# A nanobody against a Bacteroidota tetratricopeptide repeat protein

We started with a 126-residue nanobody that met its target, a tetratricopeptide repeat protein from Bacteroidota, mainly through CDR3, with help from CDR2. Every structure and binding effect here was computed, and nothing was measured.

Target: MKPFVFFFFLVIPLATFSQETRYEKAMKEQLLALDTTSSNEGLTKIAMAFERITRADTSQWLPAYYAAYVNVMVSFNENDPVRKDAILDKAEEMLNVAKSRKPNESENCVVEAFLYLGRIQAYPMERGMEYSLRANAELDRAISLNPDNPRAYYLKGTTIYYTPEQFGGGKDNAMPYLLKAKEKFSQFSSPSAFWPSWGKEHLESILKGGQ

Starting nanobody: QVQLQESGGGLVQAGGSLRLSCAASERTDSIQAMGWFRQGPGKEREFAAAIKWISGSTYYADSVKGRFTISRDNDKNTVYLQMNSLKPDDTAVYYCAALEVPFARDYANEELYDYWGQGTQVTVSS

A model of the two together, with the target as the first chain:
């Protein structure tokens, strides 16, 4: 009676390691850099990196979103109003790409409002009324598109908080939006990888200083 | 207008320690961060440290990281700079500054700071 020998070829899949796409690796690198970078030189390099990712992967809206967002941040660190507007023009260009790739996205409306706040800072006397109305309209649209977006309430509340009371602003008028933002931040669950998370720390600062 | 008053400067031997204080004249809800800058003999003024007023997050120049500690006392409206392991190269006039720009993030950029103290001299002898 001959012994029957079964040769089991154990196929160990080489895919036991998670394989990152080039897109995922690039996004993780830049988002980590963004978390630790405060200088305008560093932020400008990050914005340029997000712009390169935007061109390399035409199916992704988030790199264009972050290129716009980071350029708005760079504008707030810039004192020269002409240079500030040039930076904001780049932010607007990248935001238009994000909006084209992801239409009716609440987060893009928030960055558009943030961009308008940068425009006001460049020329506050000339732009304050018109651009405040535009920013508020975009934030109302952001809330209409996604009532759970914490950044929409945060930026709406922040805008009202720094608006004089005679124009419908001030702490008391801002507080409903600031408290709503706190609630929405506590409940927020990212719908996909690399989703925006900014605004929470600043909100906490306003609420603590305002109490 | 916020007025800033530094104190605690003086002469100290190399390897020693010194604690600077900066008192703000009144509380202001608009202050986002406070910082310390320094200007050594024949040098440009440079960033040393900053602290976000409400959150307490801290930022340091590489030249002082690990040796200097910035802190705040909200009740006294005061920021501190604890300087340890002092070197002759730390000899400078130290300036306290306050930043009001609500979305600014470049705390090393002295041009963003709205209010400045008159400075306090720190001299580190070899």
């Amino acid at each position: 009676m001959k012994p029957f020998v079964f040769f089991f070829f154990l196929v160990i899949p080489l895919a036991t390691f998670s394989q990152e796409t080039r897109y995922e690796k690039a996004m993780k690198e830049q988002l980590l850099a963004l978390d630790t970078t405060s200088s305008n030189e560093g932020l400008t390099k990050i914005a340029m990196a997000f712009e390169r990712i935007t061109r390399a992967d035409t199916s992704q809206w988030l790199p264009a979103y972050y290129a716009a967002y980071v350029n708005v941040m760079v504008s707030f660190n810039e004192n020269d109003p002409v240079r500030k507007d040039a930076i904001l023009d780049k932010a607007e260009e990248m935001l238009n790409v994000a909006k084209s790739r992801k239409p009716n996205e609440s987060e893009n409306c928030v960055v558009e409002a943030f961009l308008y706040l940068g425009r006001i800072q460049a020329y506050p006397m000339e732009r304050g009324m018109e651009y405040s109305l535009r920013a508020n309209a975009e934030l109302d649209r952001a809330i209409s598109l996604n009532p759970d977006n914490p950044r929409a309430y945060y930026l709406k509340g922040t805008t009202i908080y720094y608006t004089p009371e005679q124009f419908g602003g001030g702490k008391d008028n801002a507080m409903p939006y600031l408290l709503k933002a706190k609630e929405k931040f506590s409940q927020f669950s990212s719908p996909s990888a690399f989703w925006p998370s900014w605004g929470k720390e600043h909100l906490e600062s306003i609420l603590k200083g305002g109490q | 207008q916020v007025q800033l008053q530094e104190s605690g400067g003086g002469l100290v031997q190399a390897g020693g320690s010194l604690r600077l204080s900066c008192a703000a004249s009144e509380r202001t809800d608009s202050i986002q961060a406070m910082g310390w800058f320094r200007q050594g003999p024949g040098k440009e003024r440079e960033f040393a440290a900053a602290i976000k007023w409400i959150s307490g997050s801290t930022y340091y120049a590489d030249s002082v990281k690990g040796r200097f500690t910035i802190s705040r006392d909200n009740d006294k409206n005061t920021v501190y700079l604890q300087m340890n392991s002092l070197k002759p190269d730390d000899t400078a006039v130290y300036y306290c500054a306050a930043l009001e720009v609500p979305f600014a993030r470049d705390y090393a950029n002295e041009e963003l700071y709205d209010y400045w103290g008159q400075g306090t001299q720190v001299t580190v002898s070899s």

Numbering runs sequentially along each chain, without an antibody scheme. In CDR3, F103 sat among the target's helical residues F76, F114, L117, L155 and H202, while R105 and D106 reached target N77 and the stretch from L34 to N40. In CDR2, K52 and S55 engaged target E201.

Each mutant was made from, and compared with, the best design so far, which we call the template. Mutations always refer to the nanobody.

## 1. L112A

L112A was expected to reduce affinity sharply. This CDR3 leucine had rested against target N77, and with alanine the complex could not be modelled reliably. A methyl group was probably too short to support the loop there. We kept the template.

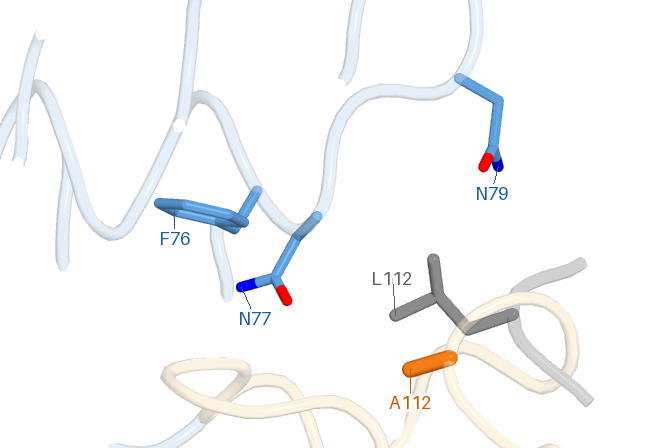
L112A beside target F76, N77 and N79, with the old side chain gray, the new one orange and target residues blue. Throughout, dashed lines are the polar contacts of just the one model drawn; a bond that most other predictions lack is treated as absent in the text.

## 2. P102L and N109R

With P102L and N109R, both in CDR3, predicted affinity was essentially unchanged. Leucine lay against target Y162, as proline had. Where asparagine had only grazed target N77, arginine hydrogen-bonded to its backbone and formed a salt bridge with target E78. These added contacts brought the pair no net benefit, and the template stayed.

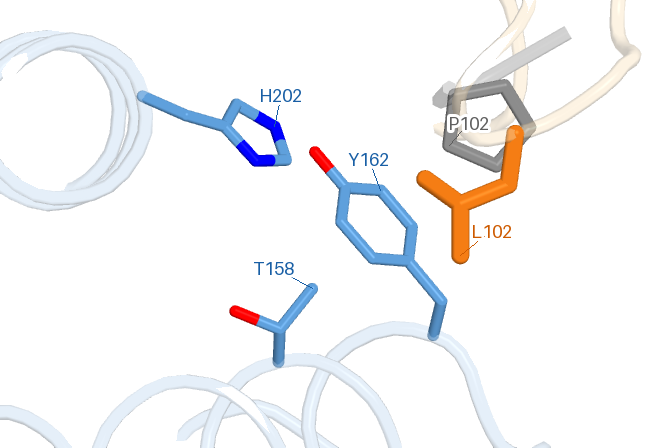
P102L with target T158, Y162 and H202.

## 3. F103W and E111G

Together, F103W and E111G were expected to enhance affinity. Tryptophan kept phenylalanine's largely hydrophobic surroundings and added a hydrogen bond to target Y154, something an indole NH can offer and a phenyl ring cannot. Glycine gave up position 111's backbone hydrogen bond to target N79, while nanobody N109 gained one to the backbone of target N77.

The tryptophan was an appealing explanation, but neither mutation was tested alone. Both entered the template.

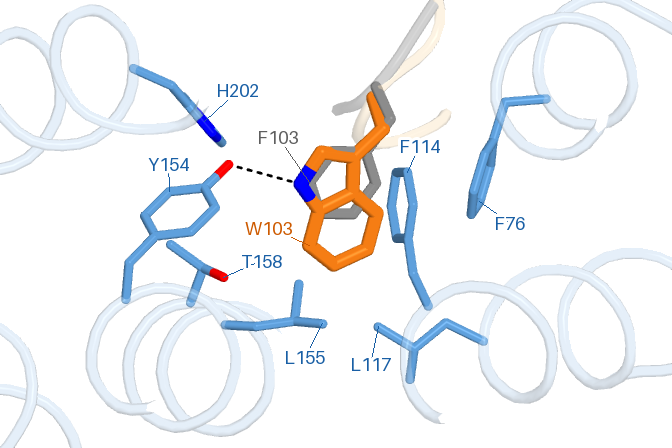
F103W among target F76, F114, L117, Y154, L155, T158 and H202.

## 4. D106H

For D106H, we saw a large expected reduction in affinity. Histidine still touched target S39 and N77, but aspartate's hydrogen bond to the backbone of target N40 disappeared, and nanobody W103 lost contact with target H202. A compact carboxylate suits an exposed backbone NH, and the bulkier ring probably could not reproduce that geometry. Aspartate stayed.

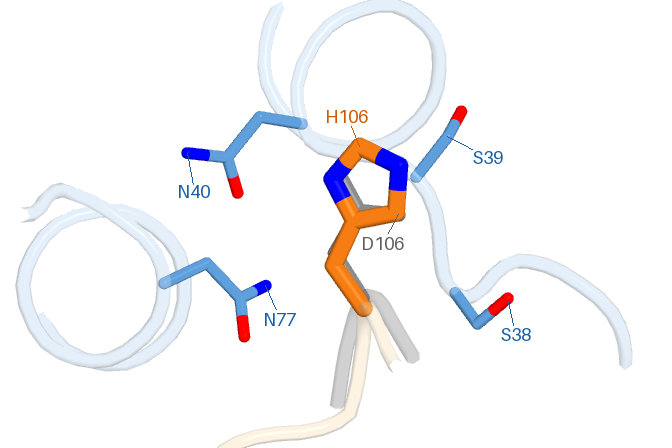
D106H beside target S38, S39, N40 and N77.

## 5. D29Y and R105L

Combining D29Y with R105L was expected to reduce affinity. Position 29, in CDR1, only skimmed the target with either residue. In CDR3, arginine had donated hydrogen bonds to the backbone of target L34 and T37. Leucine lay against target L43 and M73 but could not supply those bonds, which was the likelier cost. Neither mutation was kept.

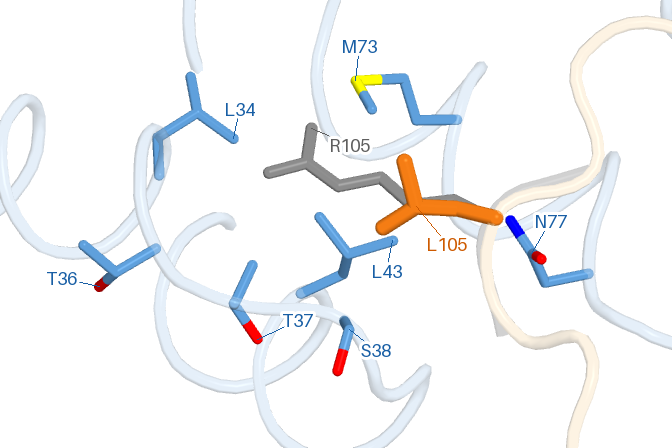
R105L with target L34, T36, T37, S38, L43, M73 and N77.

## 6. R27I and D106L

R27I and D106L were expected to reduce affinity greatly. CDR1's R27 had no lasting target contact, whereas leucine at 106 removed the carboxylate that bonded to target N40. No dependable binding arrangement emerged. Suspicion fell on D106L, given the histidine result, and we retained the template.

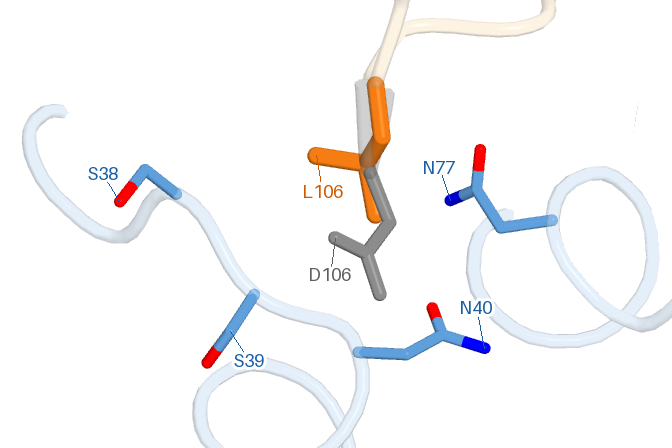
D106L near target S38, S39, N40 and N77.

## 7. I54L

I54L, in CDR2, was expected to enhance affinity. Isoleucine had touched target S205 and G209, while leucine touched S205 and I206. Moving the branch one carbon outward apparently let the side chain meet a hydrophobic partner on this helix. Leucine joined the template.

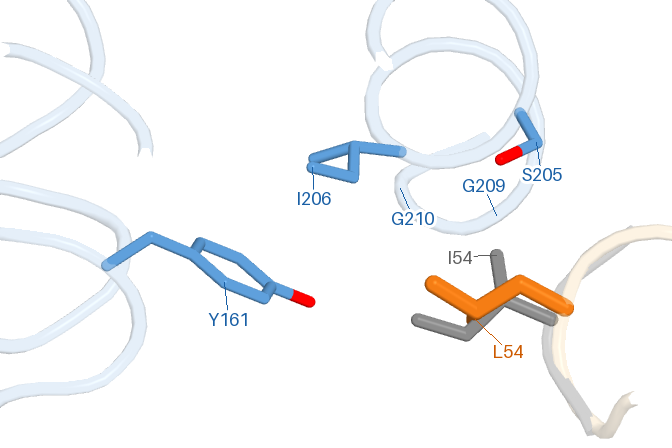
I54L with target Y161, S205, I206, G209 and G210.

## 8. R105L and D106Y

Pairing R105L with D106Y brought a steep expected reduction in affinity. These neighbours had both hydrogen-bonded to the target's backbone, at L34, T37 and N40. With both side chains replaced, the nanobody's placement became uncertain, plausibly because CDR3 had lost its polar anchors. The template stood.

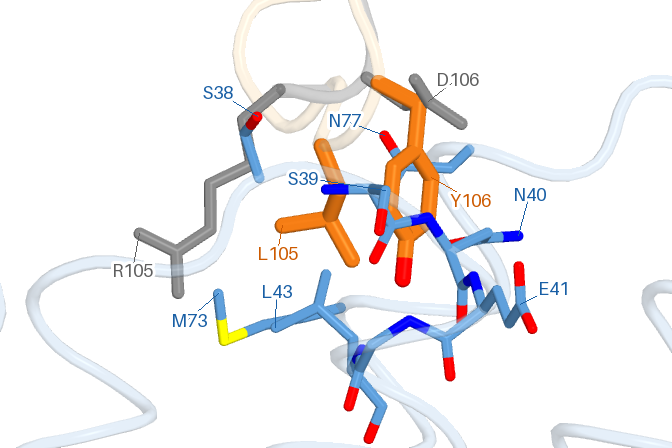
R105L and D106Y, laid onto the template's pose, near target S38, S39, N40, E41, G42, L43, M73 and N77.

## 9. L54N and G111Y

L54N with G111Y was expected to reduce affinity substantially. Polar asparagine kept the contact with target S205 but lost I206, consistent with a hydrophobic preference at 54. Tyrosine, like glycine, merely brushed target N79, so it added bulk without a useful contact. Either could have contributed, and both were dropped.

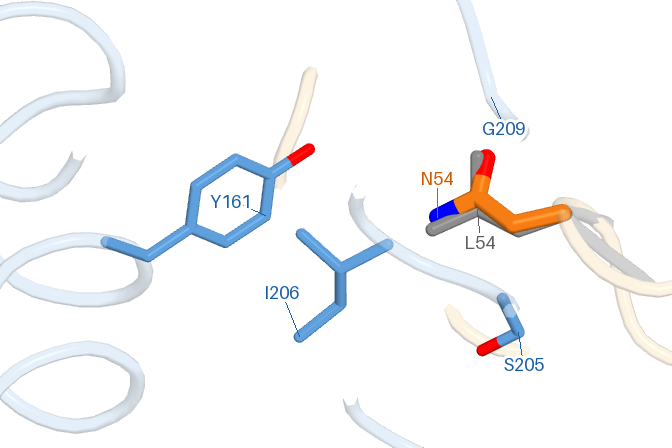
L54N beside target Y161, S205, I206 and G209.

## 10. A104G and G111E

After A104G and G111E, both in CDR3, affinity was expected to fall markedly. Position 104 stayed in light contact with target F76 and N77. The restored glutamate hydrogen-bonded to target N79, and nanobody D29 gained a salt bridge with target K171, although nanobody Q32 lost its packing against target Y162.

The contacts did not explain so large a loss; perhaps glycine at 104 loosened the loop. We kept the template.

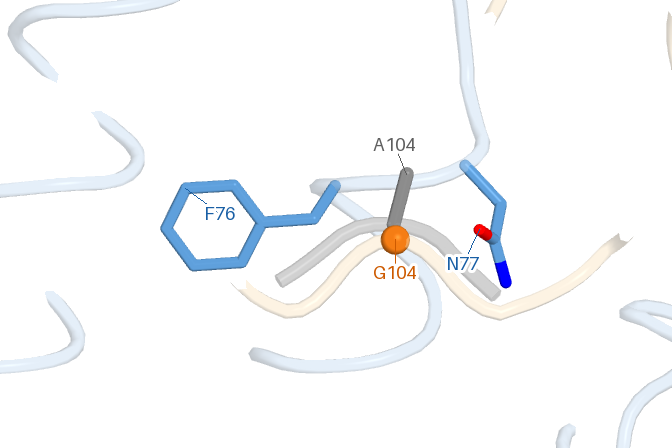
A104G next to target F76 and N77.

## 11. D106E and L112M

D106E and L112M were expected to reduce affinity severely, leaving no trustworthy model of the complex. Glutamate preserved the charge but lengthened the side chain facing target N40, and methionine put a more flexible chain where leucine had met target N77. Exact shape seemed to matter at one or both sites, so neither was adopted.

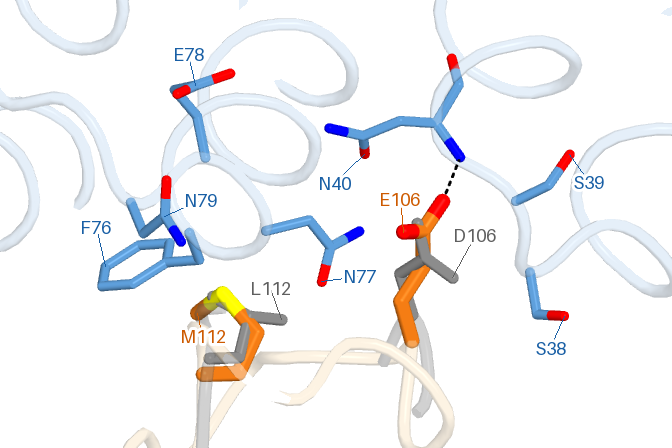
D106E and L112M with target S38, S39, N40, F76, N77, E78 and N79.

## 12. Q32Y and R105W

A major reduction in affinity was expected from Q32Y and R105W. In CDR1, glutamine had touched and hydrogen-bonded to target Y162, while arginine had reached the backbone of target L34 and T37. Rigid rings may have fitted these sites poorly, but the mutant's position was too uncertain to tell. The template was unchanged.

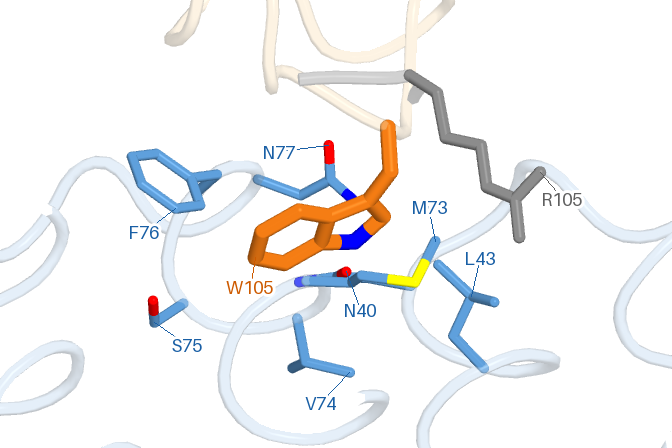
R105W, laid onto the template's pose, near target N40, L43, M73, V74, S75, F76 and N77.

## 13. S57N and P102I

S57N and P102I were expected to enhance affinity. In CDR2, serine had made no persistent contact, whereas the longer asparagine hydrogen-bonded to target E201. Isoleucine kept proline's contact with target Y162.

Nearby, nanobody V101 met target F76, R105 met target L34, and D106 gained a backbone hydrogen bond with target S38, while W103 lost a contact with target Y162. CDR3 may have settled differently without proline, though credit could not be divided. Both mutations were carried forward.

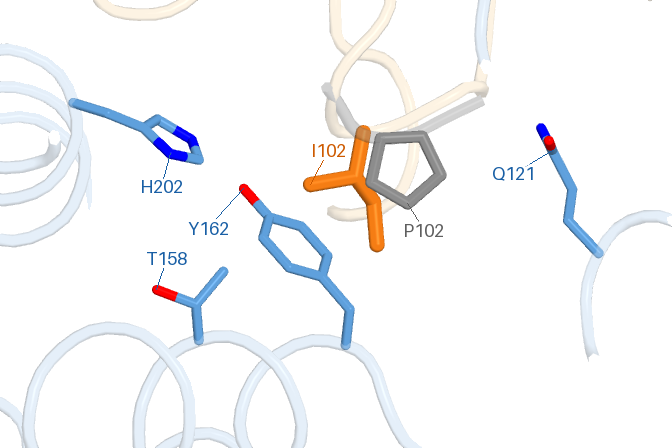
P102I with target Q121, T158, Y162 and H202.

## 14. W103S and D106N

W103S plus D106N was expected to reduce affinity heavily. Serine removed the ring that had filled the target's hydrophobic pocket and bonded to target Y154, while asparagine removed the charge facing target N40. Either might explain why no convincing complex was obtained. We stayed with the template.

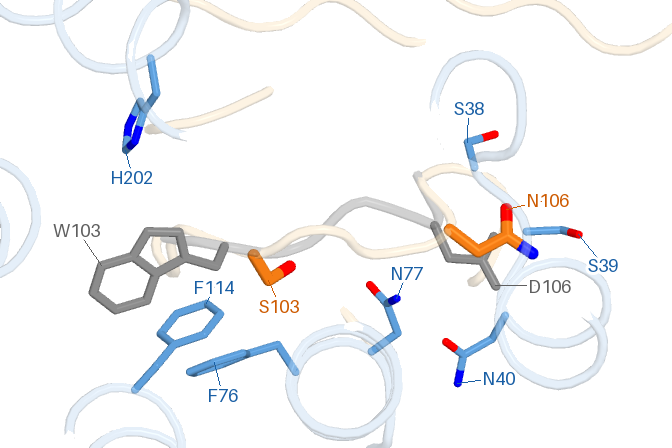
W103S and D106N, laid onto the template's pose, near target S38, S39, N40, F76, N77, F114 and H202.

## 15. Q32V and W103L

For Q32V and W103L, the expected reduction in affinity was large. Valine shortened the side chain that had touched target Y162. Leucine remained hydrophobic but lacked tryptophan's broad face and hydrogen-bond donor. The binding mode became unclear, possibly because the pocket was underfilled, and neither mutation was retained.

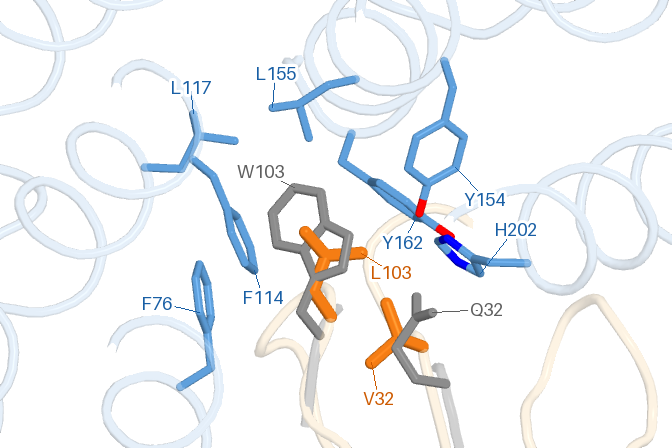
W103L and Q32V with target F76, F114, L117, Y154, L155, Y162 and H202.

## 16. N109D

N109D was expected to reduce affinity strongly. Asparagine's hydrogen bond to the backbone of target N77 vanished, along with the R105 contact with target L34 and the D106 backbone bond to target S38. Asparagine and arginine can both donate to a carbonyl, whereas aspartate cannot, and target E78 may also have repelled it. Asparagine stayed.

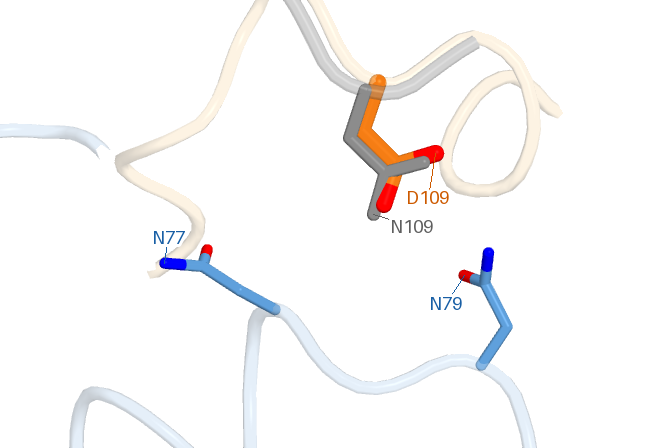
N109D beside target N77 and N79.

## What the target wanted

The best design was mutant 13, carrying I54L, S57N, P102I, F103W and E111G. Its interface was confidently modelled, and it was expected to enhance affinity greatly over the start.

Final nanobody: QVQLQESGGGLVQAGGSLRLSCAASERTDSIQAMGWFRQGPGKEREFAAAIKWLSGNTYYADSVKGRFTISRDNDKNTVYLQMNSLKPDDTAVYYCAALEVIWARDYANEGLYDYWGQGTQVTVSS

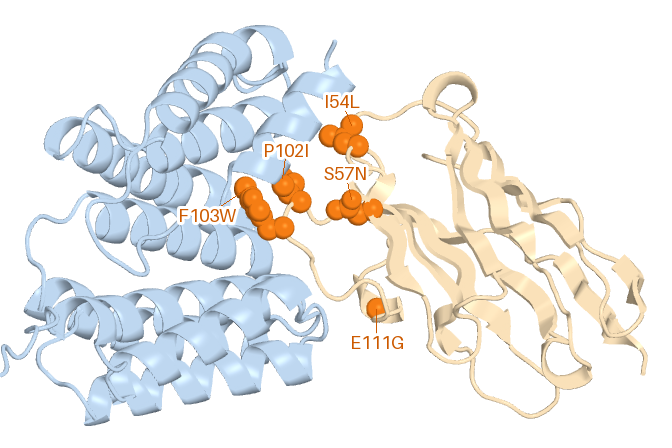
The final complex, with the target pale blue, the nanobody pale orange and side chains differing from the start as orange spheres.

The predictions favored a large aromatic at nanobody position 103, with tryptophan filling the pocket of target F76, F114, L117, L155 and T158 and bonding to Y154. Beside it, they favored arginine at 105 and aspartate at 106 for the target's backbone from L34 to N40. Against target N77, they favored a hydrogen-bond donor at 109 and leucine at 112. Leucine at 54 suited target I206, and the best design also placed asparagine at 57 against target E201, isoleucine at 102 and glutamine at 32 against target Y162, and glycine at 111.

The clearest things to avoid, each predicted from a single mutation, were histidine at 106, aspartate at 109 and alanine at 112. Paired mutations also argued against shrinking W103, replacing R105 with a hydrophobic residue, or making any of the other substitutions tried at D106.